# Reading a nanobody interface on a plant longin domain

The target was a longin domain-containing protein from campanulids, possibly a single domain of it, and the binder was a nanobody. Nothing here was measured: every structure and outcome is a prediction.

Target sequence: MVKLTIVGRVSDGLPLAKGPRYVDEENHNFAIYKQQGEFILQEISREALPPLRMIIRVDHHCLSYMVENGICFITLCDSSYPRKLAFHYLQDLQKEFEKFERSLIDKITKPYSFVKFGNSVFEVI

Starting nanobody: QVQLQESGGGSVQAGGSLRLSCVASGSTSNIELMDWYRQAPGKQRELVAGISRAGKAGYGDFVKGRFTISRDNAKNTVYLQMDSLKPEDTAVYYCAAGILDGDIIELGYWGHGTQVTVSS

Folding the sequences together gives this model.
Amino acid sequence: MVKLTIVGRVSDGLPLAKGPRYVDEENHNFAIYKQQGEFILQEISREALPPLRMIIRVDHHCLSYMVENGICFITLCDSSYPRKLAFHYLQDLQKEFEKFERSLIDKITKPYSFVKFGNSVFEVI
Amino acid sequence: QVQLQESGGGSVQAGGSLRLSCVASGSTSNIELMDWYRQAPGKQRELVAGISRAGKAGYGDFVKGRFTISRDNAKNTVYLQMDSLKPEDTAVYYCAAGILDGDIIELGYWGHGTQVTVSS
Repeated sequence: MVKLTIVGRVSDGLPLAKGPRYVDEENHNFAIYKQQGEFILQEISREALPPLRMIIRVDHHCLSYMVENGICFITLCDSSYPRKLAFHYLQDLQKEFEKFERSLIDKITKPYSFVKFGNSVFEVI
Repeated sequence: QVQLQESGGGSVQAGGSLRLSCVASGSTSNIELMDWYRQAPGKQRELVAGISRAGKAGYGDFVKGRFTISRDNAKNTVYLQMDSLKPEDTAVYYCAAGILDGDIIELGYWGHGTQVTVSS
């Protein structure tokens, strides 16, 4: 099951949104996986990683990501979660993200402050 | 199919230095990413540093310039130079490799780990 999703801007490595909003932050894994996702976003921003699809397998979880049009979509799933479903989910997020005006996104300067995306997209999915 | 062996761990006083090495063997031609992770007892495994085949490096926030990752592609070896060590750096340090398969990089190969202990 998808447990954590991060959407970030590649140009400066800024995380824009995370979901779902009700994620239990008392989970010890949440902070570590969030840090791992933020690191991956920075690596893509610095061109150390290709702007492709990637799976990172750690313990019983997988971090999967894809990059499209300068935006990185990252999700945490159980290691048993099918690869096809993870990337299908990321593709659906990318389609929803493209419904927002680029000028709105370009103005974001604070981490995780694209609350409009988080509220409207993660609650529907 | 890929085996990773860490070395260079040990005990050191706070403020000291250690250099970790990780050698990859087996089917190494598709290794695109080599990373270091660490895990302290009772804690989750956390990313320390990563380096691409092209030599681009990234670091976790807690590193704050104290560690340097480097890579020798000819030897299939990645290094982690750790300076200004603190007691909170005490952990088992794991090497990980990311393999390119089609258009997906899968970071799924892990070494056995090497212990780093920093005394106050």

With each chain numbered sequentially, the starting design laid CDR3 along a target strand. Binder residues Ile105 and Leu107 made backbone hydrogen bonds with the target's Arg53, Ile55 and Arg57, as neighboring strands do in a sheet. CDR1 rested on target Leu49 and Met54, CDR2 reached Glu43, Arg46 and Ala48, and the framework met a helix and Val58.

## 1. L33R, S52T, Y59E

Binder Leu33 lay against target Leu49 and Met54, Ser52 sat on Ala48, and Tyr59 grazed Phe39 and Glu43. Applied to the starting design, these mutations were predicted to favor binding, and the variant became the running best.

Arg33 only brushed target Ala48, Pro50 and Met54, while Thr52 and Glu59 made no lasting contact. These contacts explain neither the gain nor which mutation supplied it.

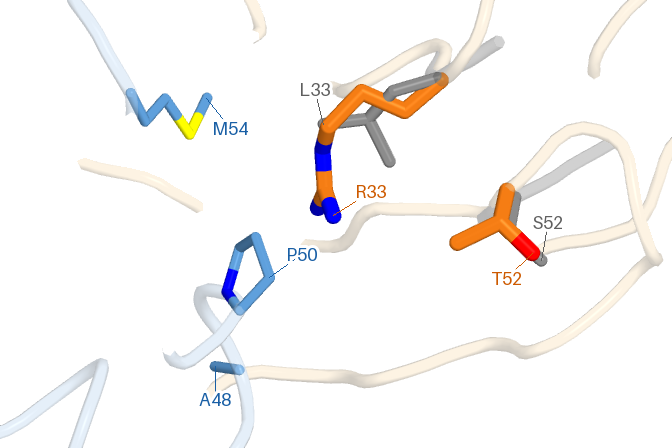
L33R and S52T near target Ala48, Pro50 and Met54, with the old binder laid onto the new pose (old side chains gray, new ones orange, target residues blue). These views use one predicted model apiece and draw its polar contacts as dashes; some don't hold up in repeat predictions, and the text doesn't count them.

## 2. I104F

In CDR3, Ile104 nestled against target Arg53, Ile55, Arg83 and Phe87. With I104F present, the binder's modelled hold loosened sharply.

Phe104 reached the same residues, and binder Asp101 lost a backbone hydrogen bond to target Arg83. A rigid ring may fit this patch less comfortably than isoleucine's compact branch.

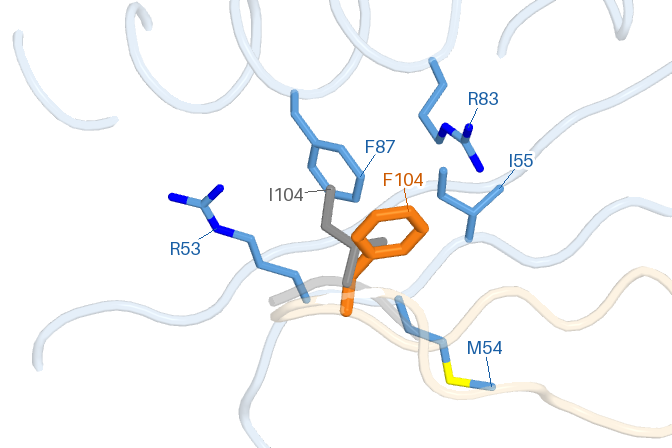
I104F beside target Arg53, Ile55, Arg83 and Phe87.

## 3. E106Y

Binder Glu106 formed salt bridges with target Arg57 and Arg83. For the complex, E106Y was a predicted affinity-enhancing change, and it joined the running best.

Tyr106 lay against both arginines and target Ile55, although binder Asp101 and Ile104 lost interactions with Arg83. An aromatic face can stack with arginine while covering a hydrophobic neighbor, which probably outweighed the exposed salt bridges.

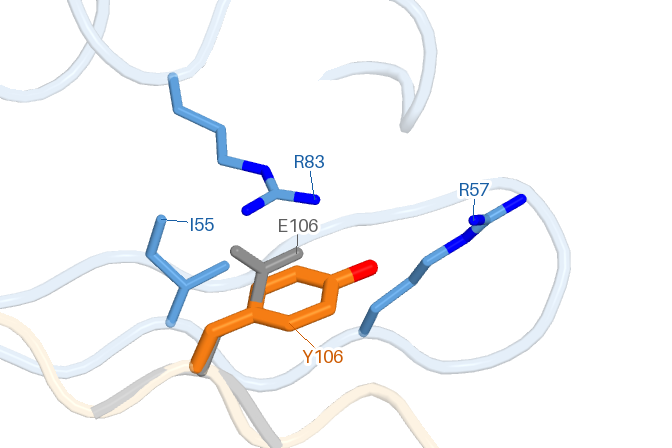
E106Y among target Ile55, Arg57 and Arg83.

## 4. R33Y, E59Y, D103E

Binder Arg33 skimmed the target's Ala48 loop and Met54, Glu59 grazed Ala48, and Asp103 formed a salt bridge with Arg53. Applied to the running best, the trio was computed to disfavor binding strongly.

No reliable pose emerged. Glutamate kept the charge at 103 but lengthened its reach; whether that or either tyrosine mattered remained unclear.

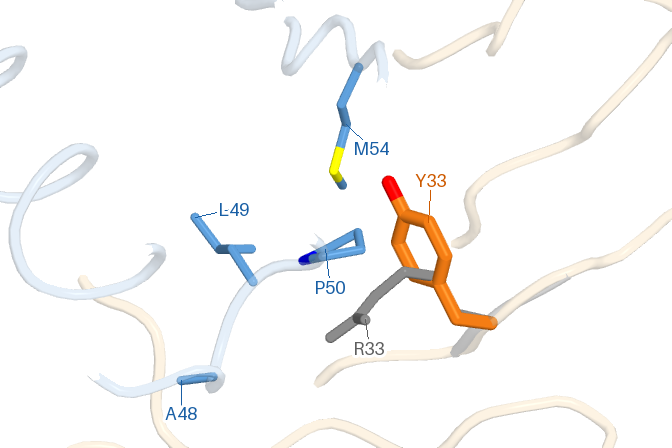
R33Y near target Ala48, Leu49, Pro50 and Met54, with the variant laid onto the earlier pose.

## 5. D101S, I104D, Y106F

Binder Asp101 grazed target Arg83, Ile104 touched Arg53, Met54, Ile55 and Phe87, and Tyr106 covered Ile55, Arg57 and Arg83. With these mutations, the predicted grip weakened greatly.

Ser101 and Phe106 kept their predecessors' contacts, but Asp104 lost Met54 and Ile55. Binder Gly108 gained a backbone hydrogen bond to target Arg57, while Asp103 lost its salt bridge. Charge on a largely hydrophobic patch was a plausible culprit, though it was not tested alone.

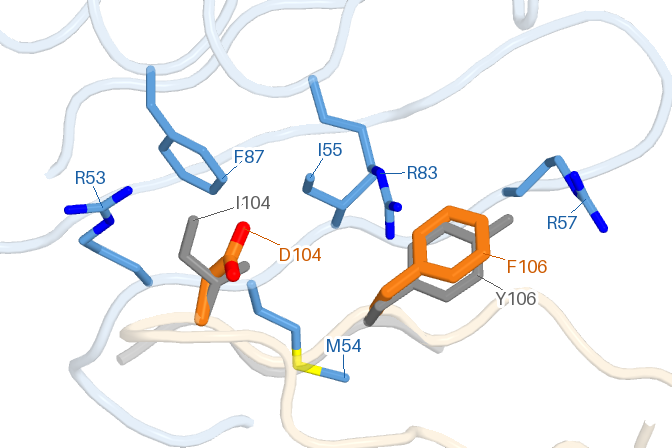
I104D and Y106F with target Arg53, Met54, Ile55, Arg57, Arg83 and Phe87.

## 6. I105G

Binder Ile105 leaned on target Leu52 and Met54, while its backbone paired with Arg53 and Ile55. I105G was computed to reduce affinity substantially.

The backbone bonds survived, but the side-chain packing vanished. The pose shifted, bringing binder Gln44 onto target Tyr33 and Lys56 onto Glu47, and Asp103's salt bridge broke. Strand pairing apparently needed a hydrophobic side chain to anchor it, and glycine's flexibility may have added to the cost.

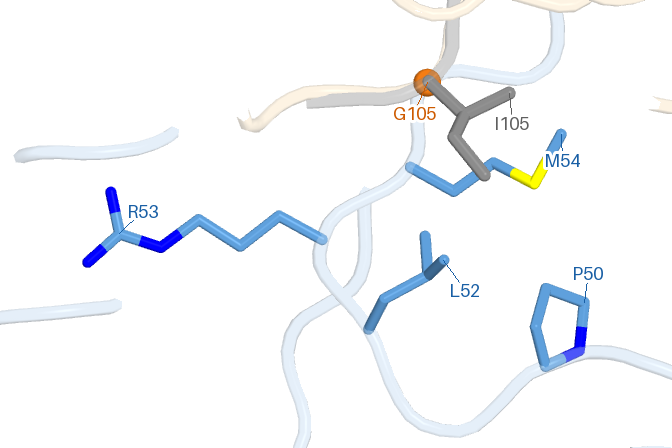
I105G beside target Pro50, Leu52, Arg53 and Met54.

## 7. I104V, Y106F, G108M

Binder Ile104 and Tyr106 flanked target Ile55, and Gly108 just reached Arg57. Together, the mutations were predicted to disfavor binding heavily.

The model could not place this variant with confidence. The first two mutations trimmed only a methyl and a hydroxyl, while methionine added bulk near the paired strand, but their effects could not be separated.

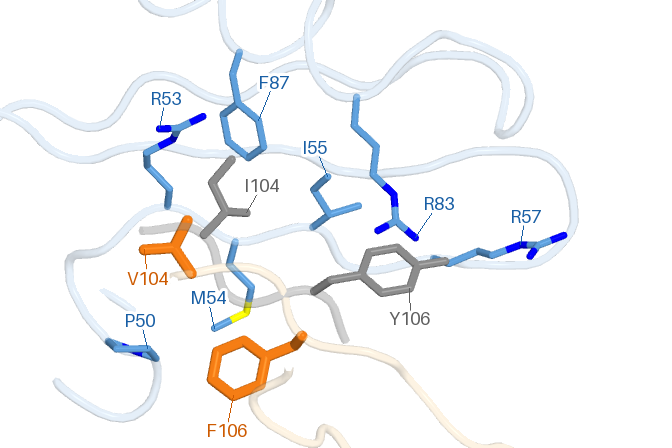
Y106F and I104V with target Arg53, Ile55, Arg57, Arg83 and Phe87.

## 8. R33I

Binder Arg33 lightly touched target Ala48, Leu49, Pro50 and Met54. With isoleucine there, the modelled hold loosened, so arginine stayed.

Ile33 settled against Pro50, yet this closer contact brought no benefit. Arginine's flexible, polar tip may better suit the interface rim, although the contacts did not establish why.

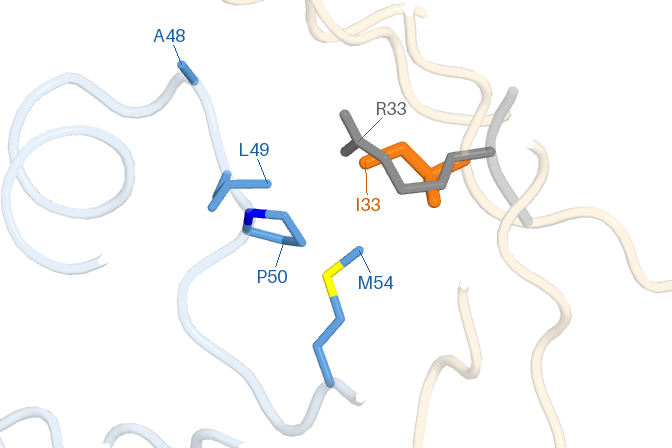
R33I near target Ala48, Leu49, Pro50 and Met54.

## 9. Y106L

Binder Tyr106 spanned target Ile55, Arg57 and Arg83. Y106L brought a large drop in predicted affinity.

Leu106 retained only Ile55. Binder Trp110 also lost its packing against target Arg57, while Asp101 gained a salt bridge with Arg83. Hydrophobicity alone seemed insufficient, since leucine offers arginines neither an aromatic face nor an opposite charge.

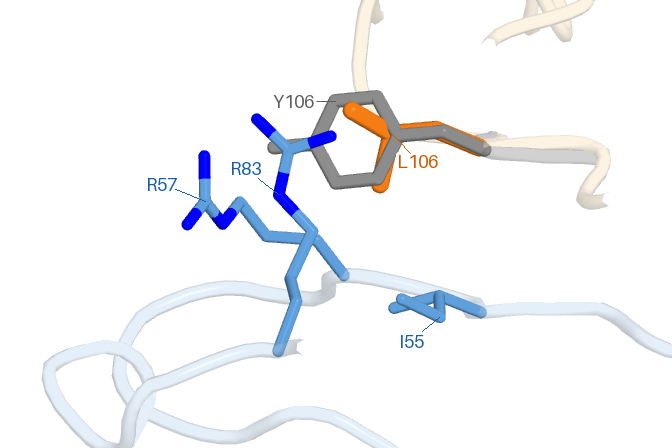
Y106L among target Ile55, Arg57 and Arg83.

## 10. R33I, E59I, Y106Q

Binder Arg33 and Glu59 brushed the target's Ala48 loop, and Tyr106 lay across Ile55 and the neighboring arginines. On the running best, this set was expected to disfavor binding strongly.

The complex had no dependable pose. R33I had already been unfavorable alone, and losing the ring at 106 plausibly compounded it.

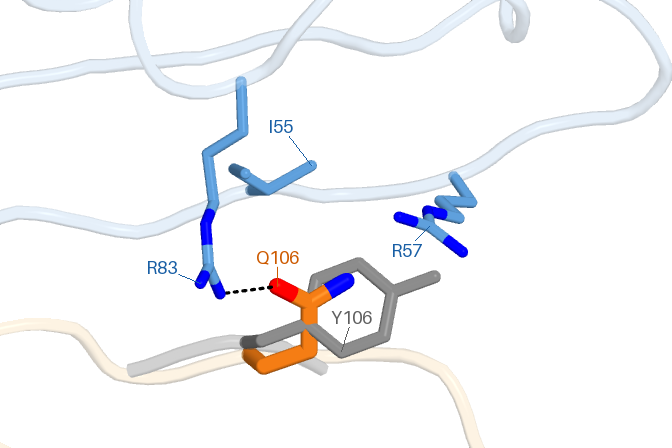
Y106Q beside target Ile55, Arg57 and Arg83.

## 11. R33H, I105S, Y106L

Binder Arg33 skimmed the target's Ala48 loop, Ile105 rested on Leu52 and Met54, and Tyr106 covered Ile55, Arg57 and Arg83. With these replacements, the computed hold slackened severely.

The binder's placement became uncertain. Y106L alone had been costly, and small, polar serine probably sacrificed the packing at 105 too. Histidine's contribution remained unknown.

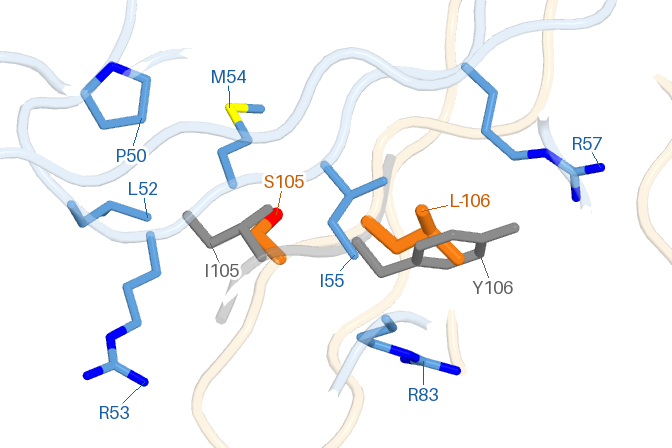
I105S and Y106L with target Leu52, Met54, Ile55, Arg57 and Arg83.

## 12. Y106R

Binder Tyr106 sat against target Ile55, Arg57 and Arg83. Y106R was modelled as a strongly affinity-reducing change.

Arg106 put its positive charge near target Arg83, and binder Trp110 no longer rested on Arg57. Repulsion probably added to the cost of losing the ring.

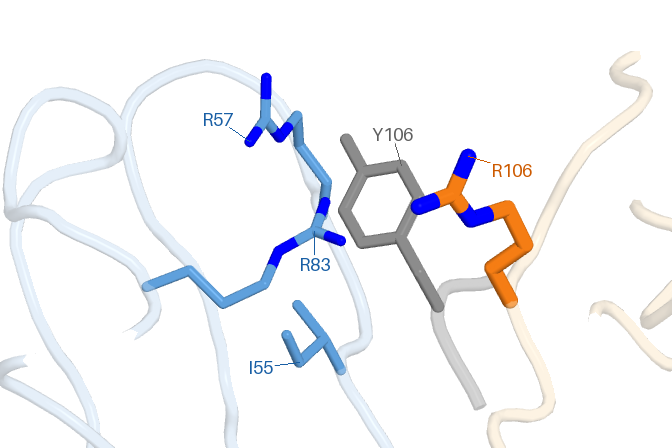
Y106R among target Ile55, Arg57 and Arg83.

## 13. R33D, Y106F, L107E

Binder Arg33 grazed the target's Ala48 loop, and Tyr106 covered Ile55, Arg57 and Arg83. Leu107 pressed against target Met54 and Ile56, its backbone pairing with Ile55 and Arg57. The combination was predicted to disfavor binding markedly.

No trustworthy pose resulted. Burying glutamate against hydrophobic residues would be expensive, making L107E a suspect, though the other mutations could have contributed.

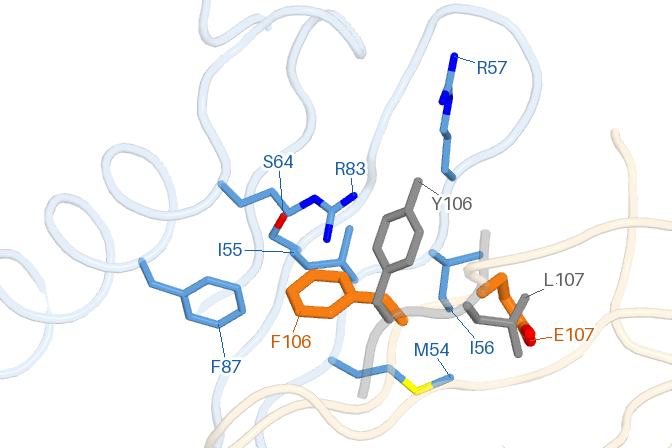
Y106F and L107E near target Met54, Ile55, Ile56, Arg57 and Arg83, with the variant laid onto the earlier pose.

## 14. E59F

In CDR2, Glu59 made only glancing contact with target Ala48. With E59F present, the predicted hold tightened, and this variant became the running best.

Phe59 merely brushed target Glu43 and Ala48. Removing a negative charge near Glu43 may have helped, but such faint contacts left the gain largely unexplained.

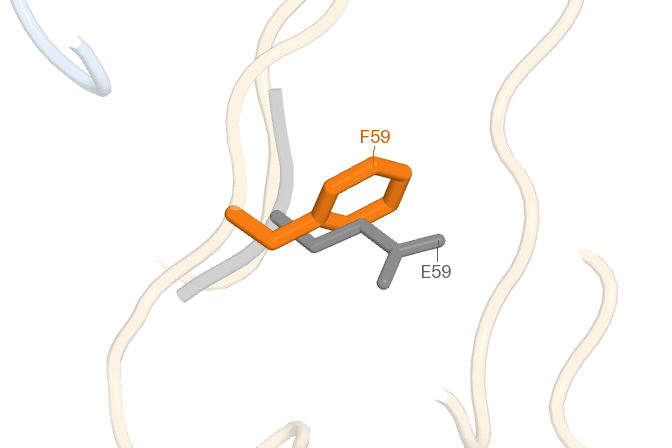
E59F, with no target residue close enough to be drawn.

## 15. F59G, D101V, D103M

Binder Phe59 grazed target Glu43 and Ala48, Asp101 brushed Arg83, and Asp103 paired with Arg53. This variant was computed to lose much of its affinity.

Gly59 and Val101 had no persistent target contact. Met103 lay against target Arg53 and Phe87 and made a backbone hydrogen bond with Ile55. Losing the salt bridge and acidic charge near the arginines may have hurt, as may undoing Phe59.

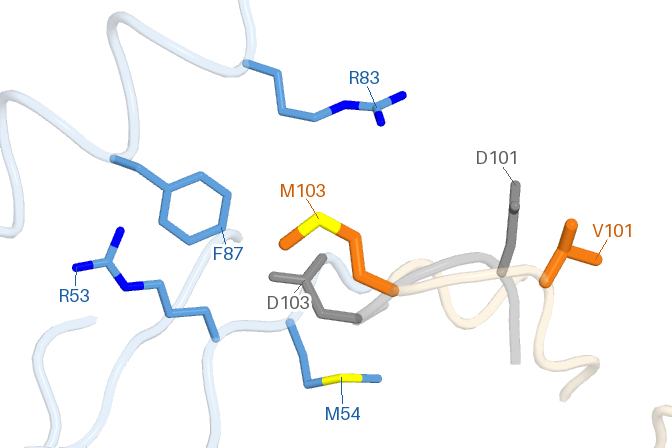
D103M and D101V near target Arg53, Met54, Arg83 and Phe87, with the old binder laid onto the new pose.

## 16. G108W

Binder Gly108 made only slight contact with target Arg57. Applied to the running best, G108W was predicted to disfavor binding strongly.

Trp108 formed a backbone hydrogen bond with Arg57, but in the framework, Gln44 lost target Gln36 and Arg45 lost Val58. The bulky ring, or the loss of glycine's flexibility, may have disturbed how the framework sat.

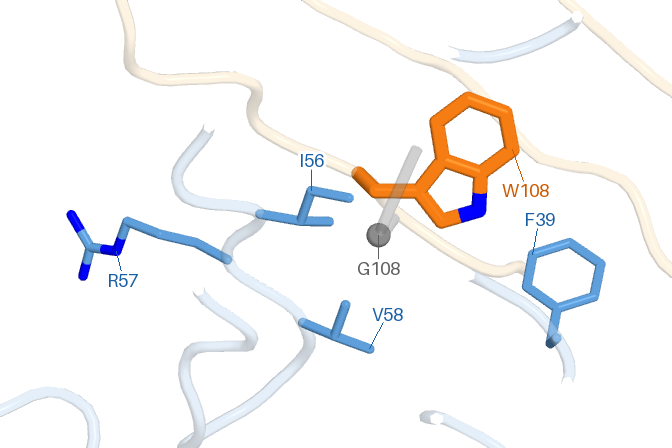
G108W near target Phe39, Ile56, Arg57 and Val58, with the old binder laid onto the new pose.

## What this target wants

The overall best was variant 14, carrying L33R, S52T, Y59F and E106Y relative to the start. Its predicted binding was far better, and its interface was confidently modelled.

Final nanobody: QVQLQESGGGSVQAGGSLRLSCVASGSTSNIERMDWYRQAPGKQRELVAGITRAGKAGFGDFVKGRFTISRDNAKNTVYLQMDSLKPEDTAVYYCAAGILDGDIIYLGYWGHGTQVTVSS

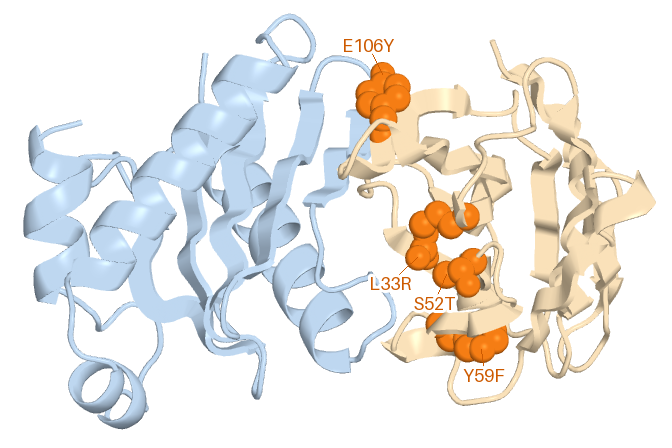
The final complex, with the target pale blue, the binder pale orange and side chains differing from the start as orange spheres.

The predictions favored a CDR3 paired with the target strand from Arg53 to Arg57 through the backbones of binder residues 105 and 107. Ile105 and Leu107 supplied hydrophobic cover for target Leu52, Met54 and Ile56. On the strand's other face, the models preferred compact Ile104 against Ile55 and Phe87 and aromatic Tyr106 against Arg57 and Arg83, with acidic Asp103 meeting Arg53.

At the rim, they favored binder Arg33, which ended up hydrogen-bonded to target Ala48's backbone, and Phe59. The framework added support, with Gln44 on target Gln36, Arg45 and Trp110 on Val58, Leu47 on Leu49, and Asp61 forming a salt bridge with Arg46.

The clearest predicted liabilities were phenylalanine at 104, glycine at 105, leucine or arginine at 106, tryptophan at 108 and, less severely, isoleucine at 33. Acidic residues at 104 or 107 also looked unfavorable, though they appeared only alongside other mutations.